User: A phenylalanine on a strand of the target, a nitroreductase/quinone reductase family protein from Erythrobacteraceae, sits at the heart of this site. How does the starting minibinder meet it?

Target: MTDESAHETAVRNNLAAHRQSYISSGGIRGHLMDGEPLRDGVRFNPMLLLRSKGCKSGRYFVTPLMYGNYGGEIVVAASFGGADVDPAWYLNLAANGDLAVQVATQAFSAGWREPQGEERAAVWAYMDGVSPYYAKYRAMTSREIPLVMILLREEIPVFAE

Starting binder: QSKEEKLKELAEKLEKKKEYLRKKGMPFYEIQSILAKAVVDFRKRIDPDDLDDEMAKKIISTYEEVLELLEKSRR

Predicted starting complex, target first:
Amino acid sequence: MTDESAHETAVRNNLAAHRQSYISSGGIRGHLMDGEPLRDGVRFNPMLLLRSKGCKSGRYFVTPLMYGNYGGEIVVAASFGGADVDPAWYLNLAANGDLAVQVATQAFSAGWREPQGEERAAVWAYMDGVSPYYAKYRAMTSREIPLVMILLREEIPVFAE
Amino acid sequence: QSKEEKLKELAEKLEKKKEYLRKKGMPFYEIQSILAKAVVDFRKRIDPDDLDDEMAKKIISTYEEVLELLEKSRR
């Protein structure tokens, strides 16, 4: 049985509504999300849409994620709000590598890599400056939260329904 | 400085930065990311007592209007 708090339900519903607004506007709306209703005290979070392919279903899933820009590379974290398990989008990437992203009004097919060692430490230091929540999430779990550097490739049409 | 004056200042700063970066030939997704960060930095200059839900909506709308103009300029 999966228990989900009223807060977690509200967060999920707000992210679903945000995703829909992002998609329906072709990315004019949604690139900046007001995080105050969802997160304690943080406003105006830059968001991308990440599309992954389900490893079992073959279906595409579009997940809104906060992101950073580190040296011209897009960075996302598989933080999953501090949960002890990796999020589905990361597991899908690990299984098949099929990845696309939409940043505001442009979408791209993409490759990805995980920074290691000293680079990982530097990227985490950068991401802590992007959002105070990442340090909180790392403190909530013993899981080594993956960082994903996104390597943009061919421009594709912005995501549709 | 009034809320309306701050919003006008934000719009002017974003428009100026957008045009500078566009003329330098920067990829649109990078311009959009830079403009979004500029809004995040602008937020730090706002008295917390003045940053209510109405003001936050206006700031986001201001950004989205500049983003829409950037899209119209795409070749």
């Amino acid at each position: 049985m999966t228990d989900e708090s009223a807060h977690e339900t509200a967060v999920r519903n707000n992210l679903a509504a945000h995703r829909q607004s992002y998609i329906s506007s072709g990315g004019i709306r949604g690139h900046l999300m007001d995080g105050e209703p969802l997160r304690d005290g943080v406003r105006f979070n830059p968001m991308l849409l990440l599309r992954s392919k389900g490893c079992k279903s073959g279906r595409y899933f579009v997940t809104p994620l906060m992101y950073g820009n580190y040296g011209g590379e897009i960075v996302v974290a598989a933080s999953f709000g501090g949960a002890d398990v990796d999020p589905a989008w990361y597991l899908n990437l690990a299984a098949n590598g099929d990845l696309a992203v939409q940043v505001a009004t442009q979408a791209f097919s993409a490759g990805w890599r995980e920074p290691q060692g000293e680079e990982r430490a530097a990227v985490w230091a950068y991401m802590d400056g992007v959002s105070p929540y990442y340090a909180k999430y790392r403190a909530m779990t013993s899981r080594e939260i993956p960082l994903v550097m996104i390597l943009l490739r061919e421009e594709i049409p912005v995501f549709a329904e | 400085q009034s809320k309306e004056e701050k919003l006008k200042e934000l719009a002017e700063k974003l428009e100026k930065k957008k045009e500078y970066l566009r003329k330098k030939g920067m990829p649109f997704y990078e311009i959009q990311s830079i403009l979004a960060k500029a809004v995040v930095d602008f937020r730090k200059r706002i008295d917390p007592d003045d940053l209510d839900d109405e003001m936050a909506k206006k700031i986001i709308s201001t950004y989205e209007e500049v983003l829409e103009l950037l899209e119209k300029s795409r070749r």

Expert: The binder's second and third helices, and the loop between them, surround that residue, F44, and extend toward the target's I28 and V103. Every structure and binding outcome here comes from computer models of the complex, not from measurement. Each step is compared with the incumbent, the best design so far.

User: What about V39Y + A56W + I60V? All three original residues touch the target's F44, with V39 also against L32 and I60 against D34.

Expert: The variant is predicted to bind much worse, and no reliable pose emerges. Two large rings probably overcrowd the space around F44, though the substitutions cannot be judged separately.

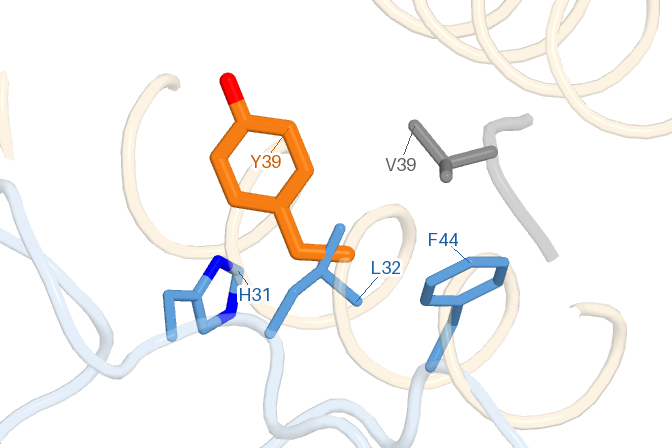
V39Y near target H31, L32 and F44, overlaid on the earlier pose, with the old side chain gray, the new orange and target residues blue. In every panel, a dashed line is a polar contact in that particular model; some don't hold up in repeat predictions, and the text doesn't count them.

User: And I59L + E64K + R74K? I59 rests on the target's F44, E64 on R29, and R74 touches Q106 and pairs with E155.

Expert: Predicted affinity is much lower. L59 still meets F44, but K64 leaves R29 and K74 loses the salt bridge. Placing a positive charge near the target's R29 may contribute.

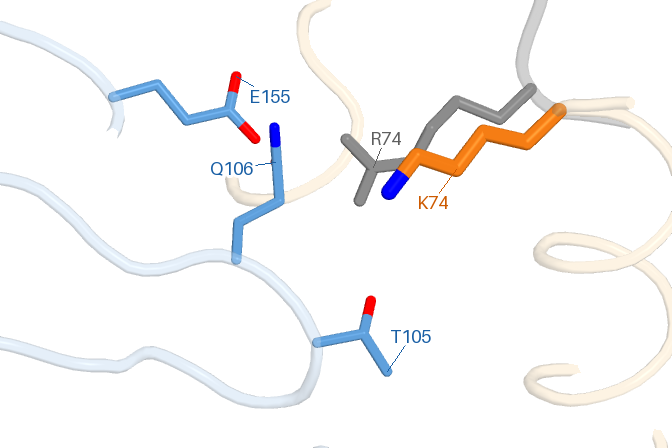
R74K with target T105, Q106 and E155.

User: Take L51Q + L67F + E68Y. L51 lies against the target's R43 and F44, with a backbone hydrogen bond to R43, while L67 and E68 touch I28.

Expert: This is predicted to bind far worse. Q51 keeps the backbone bond but loses the packing, F67 shifts to the target's H31, and Y68 stays on I28. Losing nonpolar cover over F44 is one plausible cause.

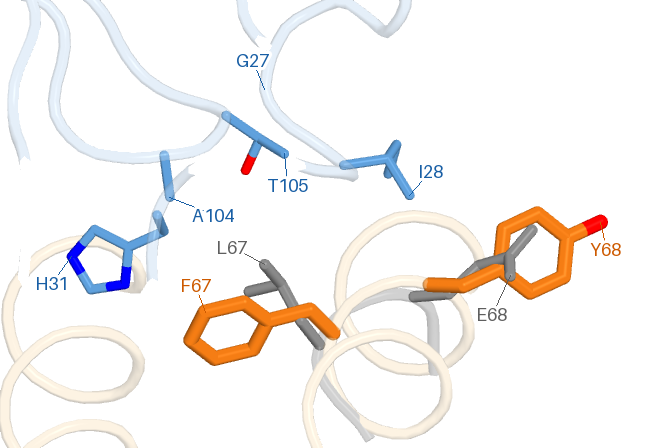
L67F and E68Y with target G27, I28, H31, A104 and T105.

User: What does E64D do alone, shortening the acid that touches the target's R29?

Expert: Predicted affinity is about the same, so the incumbent stays. D64 still reaches R29, suggesting that the extra length is unnecessary.

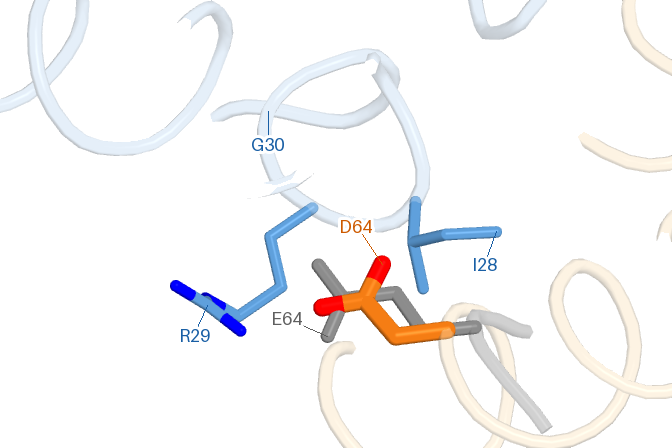
E64D with target I28, R29 and G30.

User: How about L51A + Y63K + E71Y? L51 covers the target's R43 and F44, Y63 touches L32 and hydrogen-bonds to H31, and E71 touches I28 and hydrogen-bonds to T105.

Expert: It is predicted to bind much worse, with no dependable placement on the target. Shrinking the leucine and swapping a ring for a charge may strip away nonpolar packing, but any of the three could be responsible.

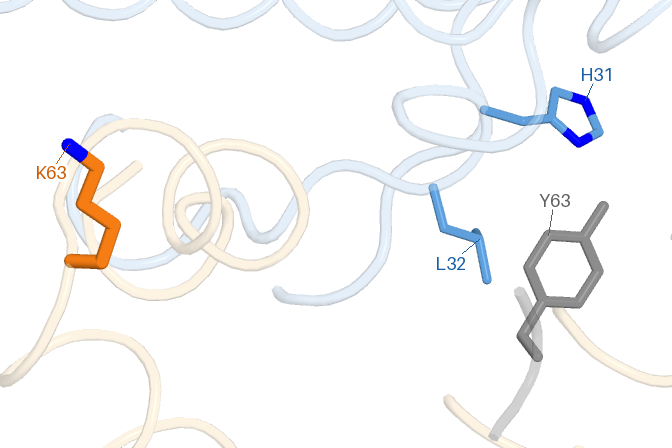
Y63K overlaid on the earlier pose, with target H31 and L32.

User: And A36E + E64K + E68D? A36 nestles against the target's L32 and P46, E64 against R29, and E68 against I28.

Expert: Predicted affinity is far lower, and the model cannot settle on a pose. Glutamate probably fits poorly in alanine's nonpolar spot, and lysine again lands near R29.

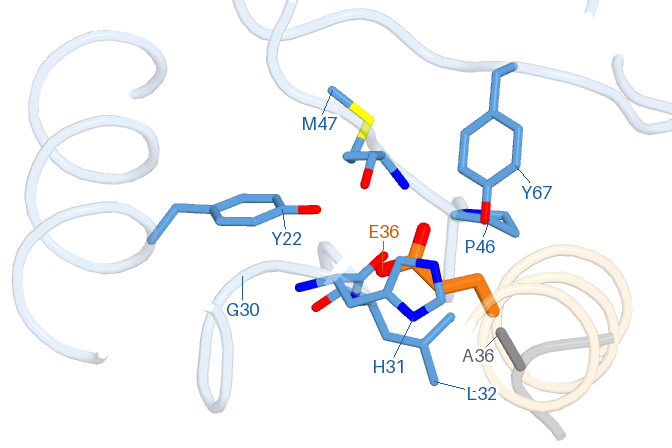
A36E overlaid on the earlier pose, with nearby target residues including L32 and P46.

User: What of S33Y, on the second helix? The serine hydrogen-bonds to the target's Y67.

Expert: The variant is predicted to bind better and becomes the incumbent. Y33 spreads across the target's P46, Y67, G68 and N69, likely filling room that serine leaves empty. That appears to outweigh small losses elsewhere, such as the binder's A36 leaving L32.

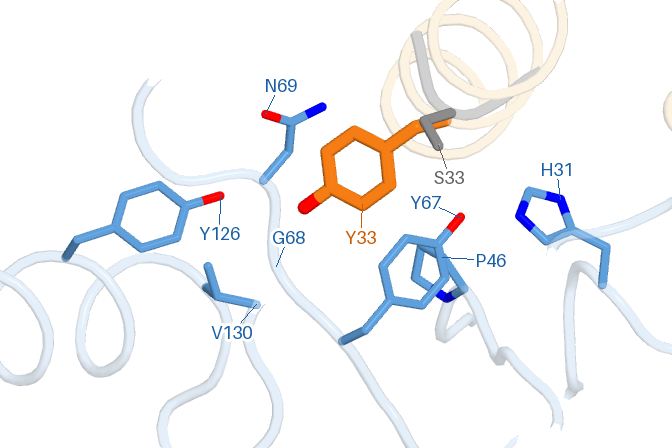
S33Y with nearby target residues including P46, Y67, G68 and N69.

User: Then K37R + R43G + E64D? K37 grazes the target's P46 and V130, the binder's R43 touches F44 and hydrogen-bonds to the G41 backbone, and E64 meets R29.

Expert: Predicted affinity is higher, and all three carry forward with Y33. R37 lies against the target's V130 and hydrogen-bonds to its backbone, G43 only brushes F44, and D64 stays on R29. The binder's Y33 also gains a bond to the Y67 backbone. Since E64D alone made little difference earlier, the other two are likelier contributors, but neither is isolated.

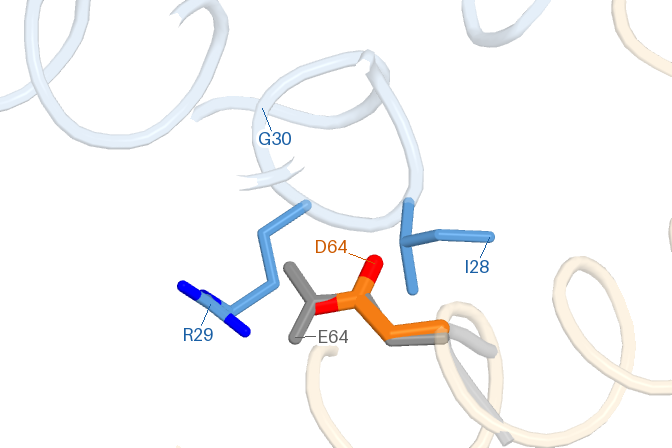
E64D with target I28, R29 and G30.

User: What happens with L67I, where the leucine rests on the target's I28?

Expert: Predicted affinity is essentially unchanged, and the incumbent stands. I67 only skims the target's G27, I28 and T105, so close packing here seems dispensable.

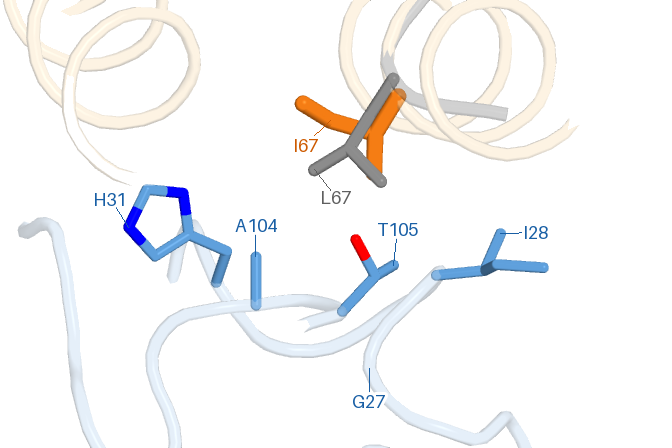
L67I with target G27, I28, H31, A104 and T105.

User: And Y33L? The tyrosine covers the target's P46 and Y67 through N69, and hydrogen-bonds to the Y67 backbone.

Expert: It is predicted to bind worse. L33 reaches only Y67 and V103, and the binder's R37 loses its bond to V130. The broad ring probably matters more than its hydrogen bond, which also disappears with L67I at no evident cost.

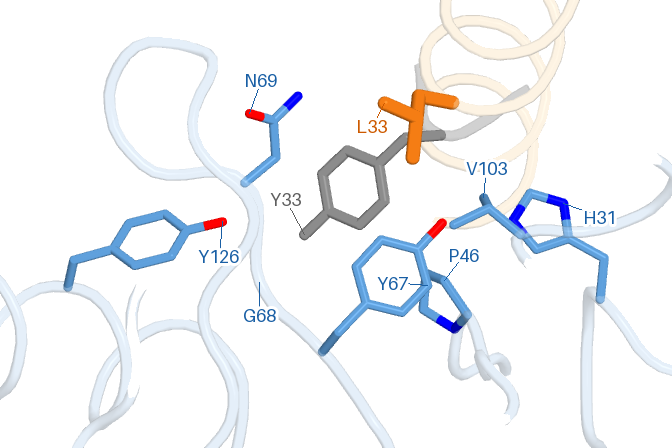
Y33L with nearby target residues including P46, Y67, N69 and V103.

User: What about I59A + D64N + R74H? These positions touch the target's F44, touch R29 and form a salt bridge with E155, respectively.

Expert: The variant is predicted to bind about as well, without displacing the incumbent. A59 and N64 keep their partners, H74 has no lasting contact, and the binder's V39 now meets F44. Neither the negative charge at 64 nor the salt bridge looks essential.

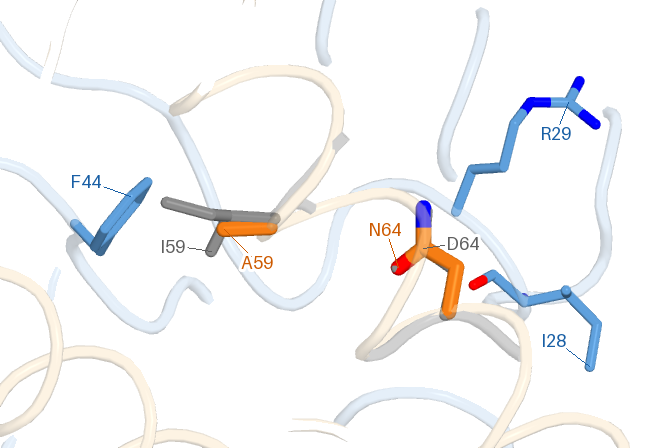
D64N and I59A with target I28, R29 and F44.

User: Consider A36D + E68Q + E71S. A36 sits on the target's P46, E68 and E71 touch I28, and E71 hydrogen-bonds to T105.

Expert: Predicted affinity is much lower. D36 turns to hydrogen-bond with the target's H31, Q68 and S71 lose steady contact, and the binder's Q32 loses its bond to T105. An acid at 36 again looks suspect, though the losses on the third helix could also explain it.

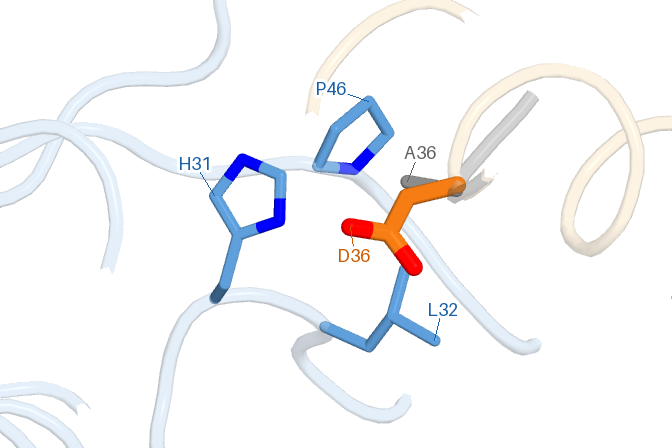
A36D with target H31, L32 and P46.

User: And E4D + L67I + L69E? Only L67 has a steady partner, the target's I28.

Expert: Predicted affinity is similar, so nothing carries forward. D4 and E69 stay clear of the target, which likely explains their tolerance, and I67 again makes only glancing contact.

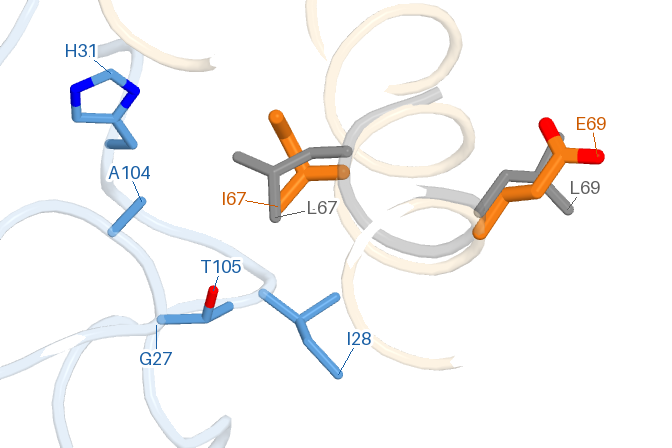
L67I and L69E with target G27, I28, H31, A104 and T105.

User: How does K44A fare? This binder lysine just brushes the target's G41 and V42.

Expert: It is predicted to bind about equally well, leaving the incumbent in place. A44 makes no steady contact, so the lysine probably adds little.

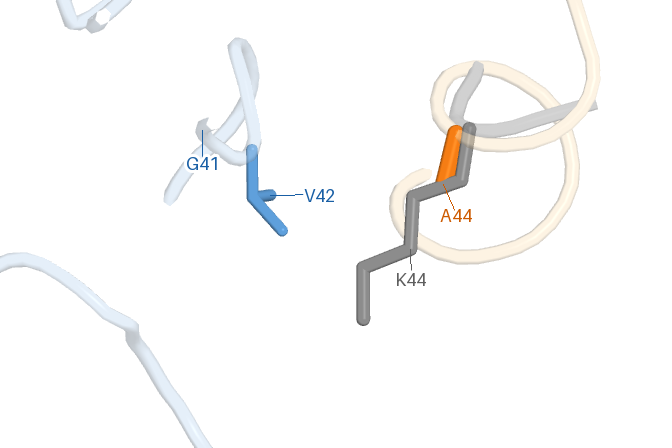
K44A with target G41 and V42.

User: What of Y29E + K44R + R74A? Y29 lies on the target's V103, F108 and L152, with a backbone hydrogen bond to Q106. K44 skims G41 and V42, and R74 pairs with E155.

Expert: This is predicted to bind far worse. E29 retains only L152, R44 grazes V42 and G129, and A74 loses contact. Positions 44 and 74 have tolerated other changes, so the likeliest cause is a charge replacing the ring on a hydrophobic patch.

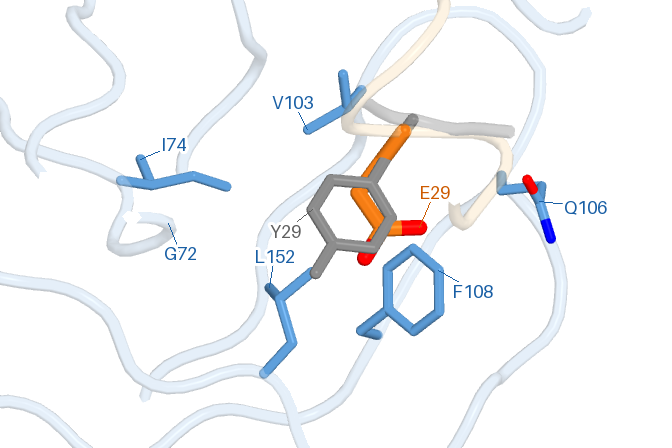
Y29E with nearby target residues including V103, Q106, F108 and L152.

User: And E71D? The glutamate touches the target's I28 and T105 and hydrogen-bonds to the latter.

Expert: Predicted affinity barely moves, and the incumbent holds. D71 keeps all of these contacts, so either acid seems long enough.

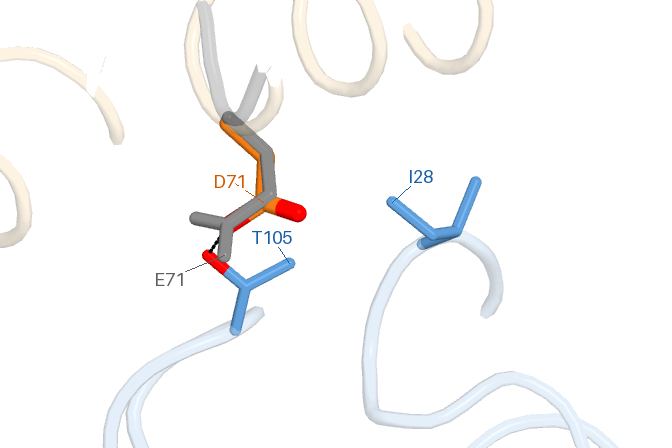
E71D with target I28 and T105.

User: Which design comes out best overall?

Expert: The one with S33Y + K37R + R43G + E64D. It is predicted to bind better than the start, with a confidently modelled interface.

Final binder: QSKEEKLKELAEKLEKKKEYLRKKGMPFYEIQYILARAVVDFGKRIDPDDLDDEMAKKIISTYDEVLELLEKSRR

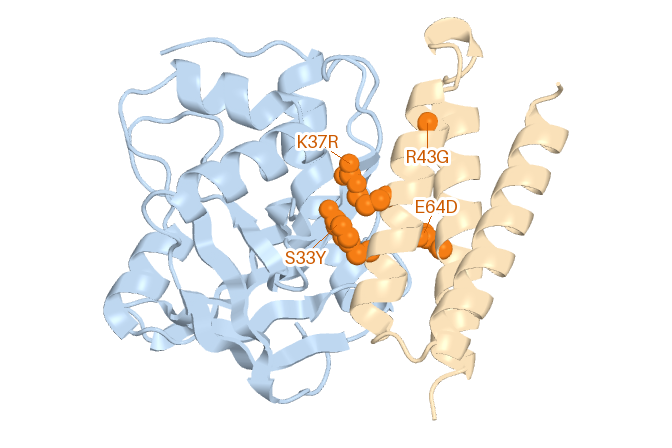
The final complex, target pale blue and binder pale orange, with side chains that differ from the start as orange spheres.

User: What does this target want from a binder?

Expert: The predictions most clearly favor tyrosine at binder position 33, over serine or leucine, covering the target's P46 and Y67 through N69. Evidence from combined substitutions also favors Y29 on the V103, F108 and L152 patch, a small nonpolar residue at 36, and R37 reaching V130, together with G43.

Around the target's F44, they favor small or aliphatic side chains, as with the binder's V40, L51, A56 and I60. Along the third helix, they support keeping Y63 against the target's H31 and L32, an acid or asparagine at 64 beside R29, and either acid at 71 for T105. Binder positions 44 and 74 appear more forgiving.

The changes to avoid, each seen only in combination, are bulky rings at 39 and 56, acids at 29 or 36, lysine at 63 or 64, and loss of the leucine at 51.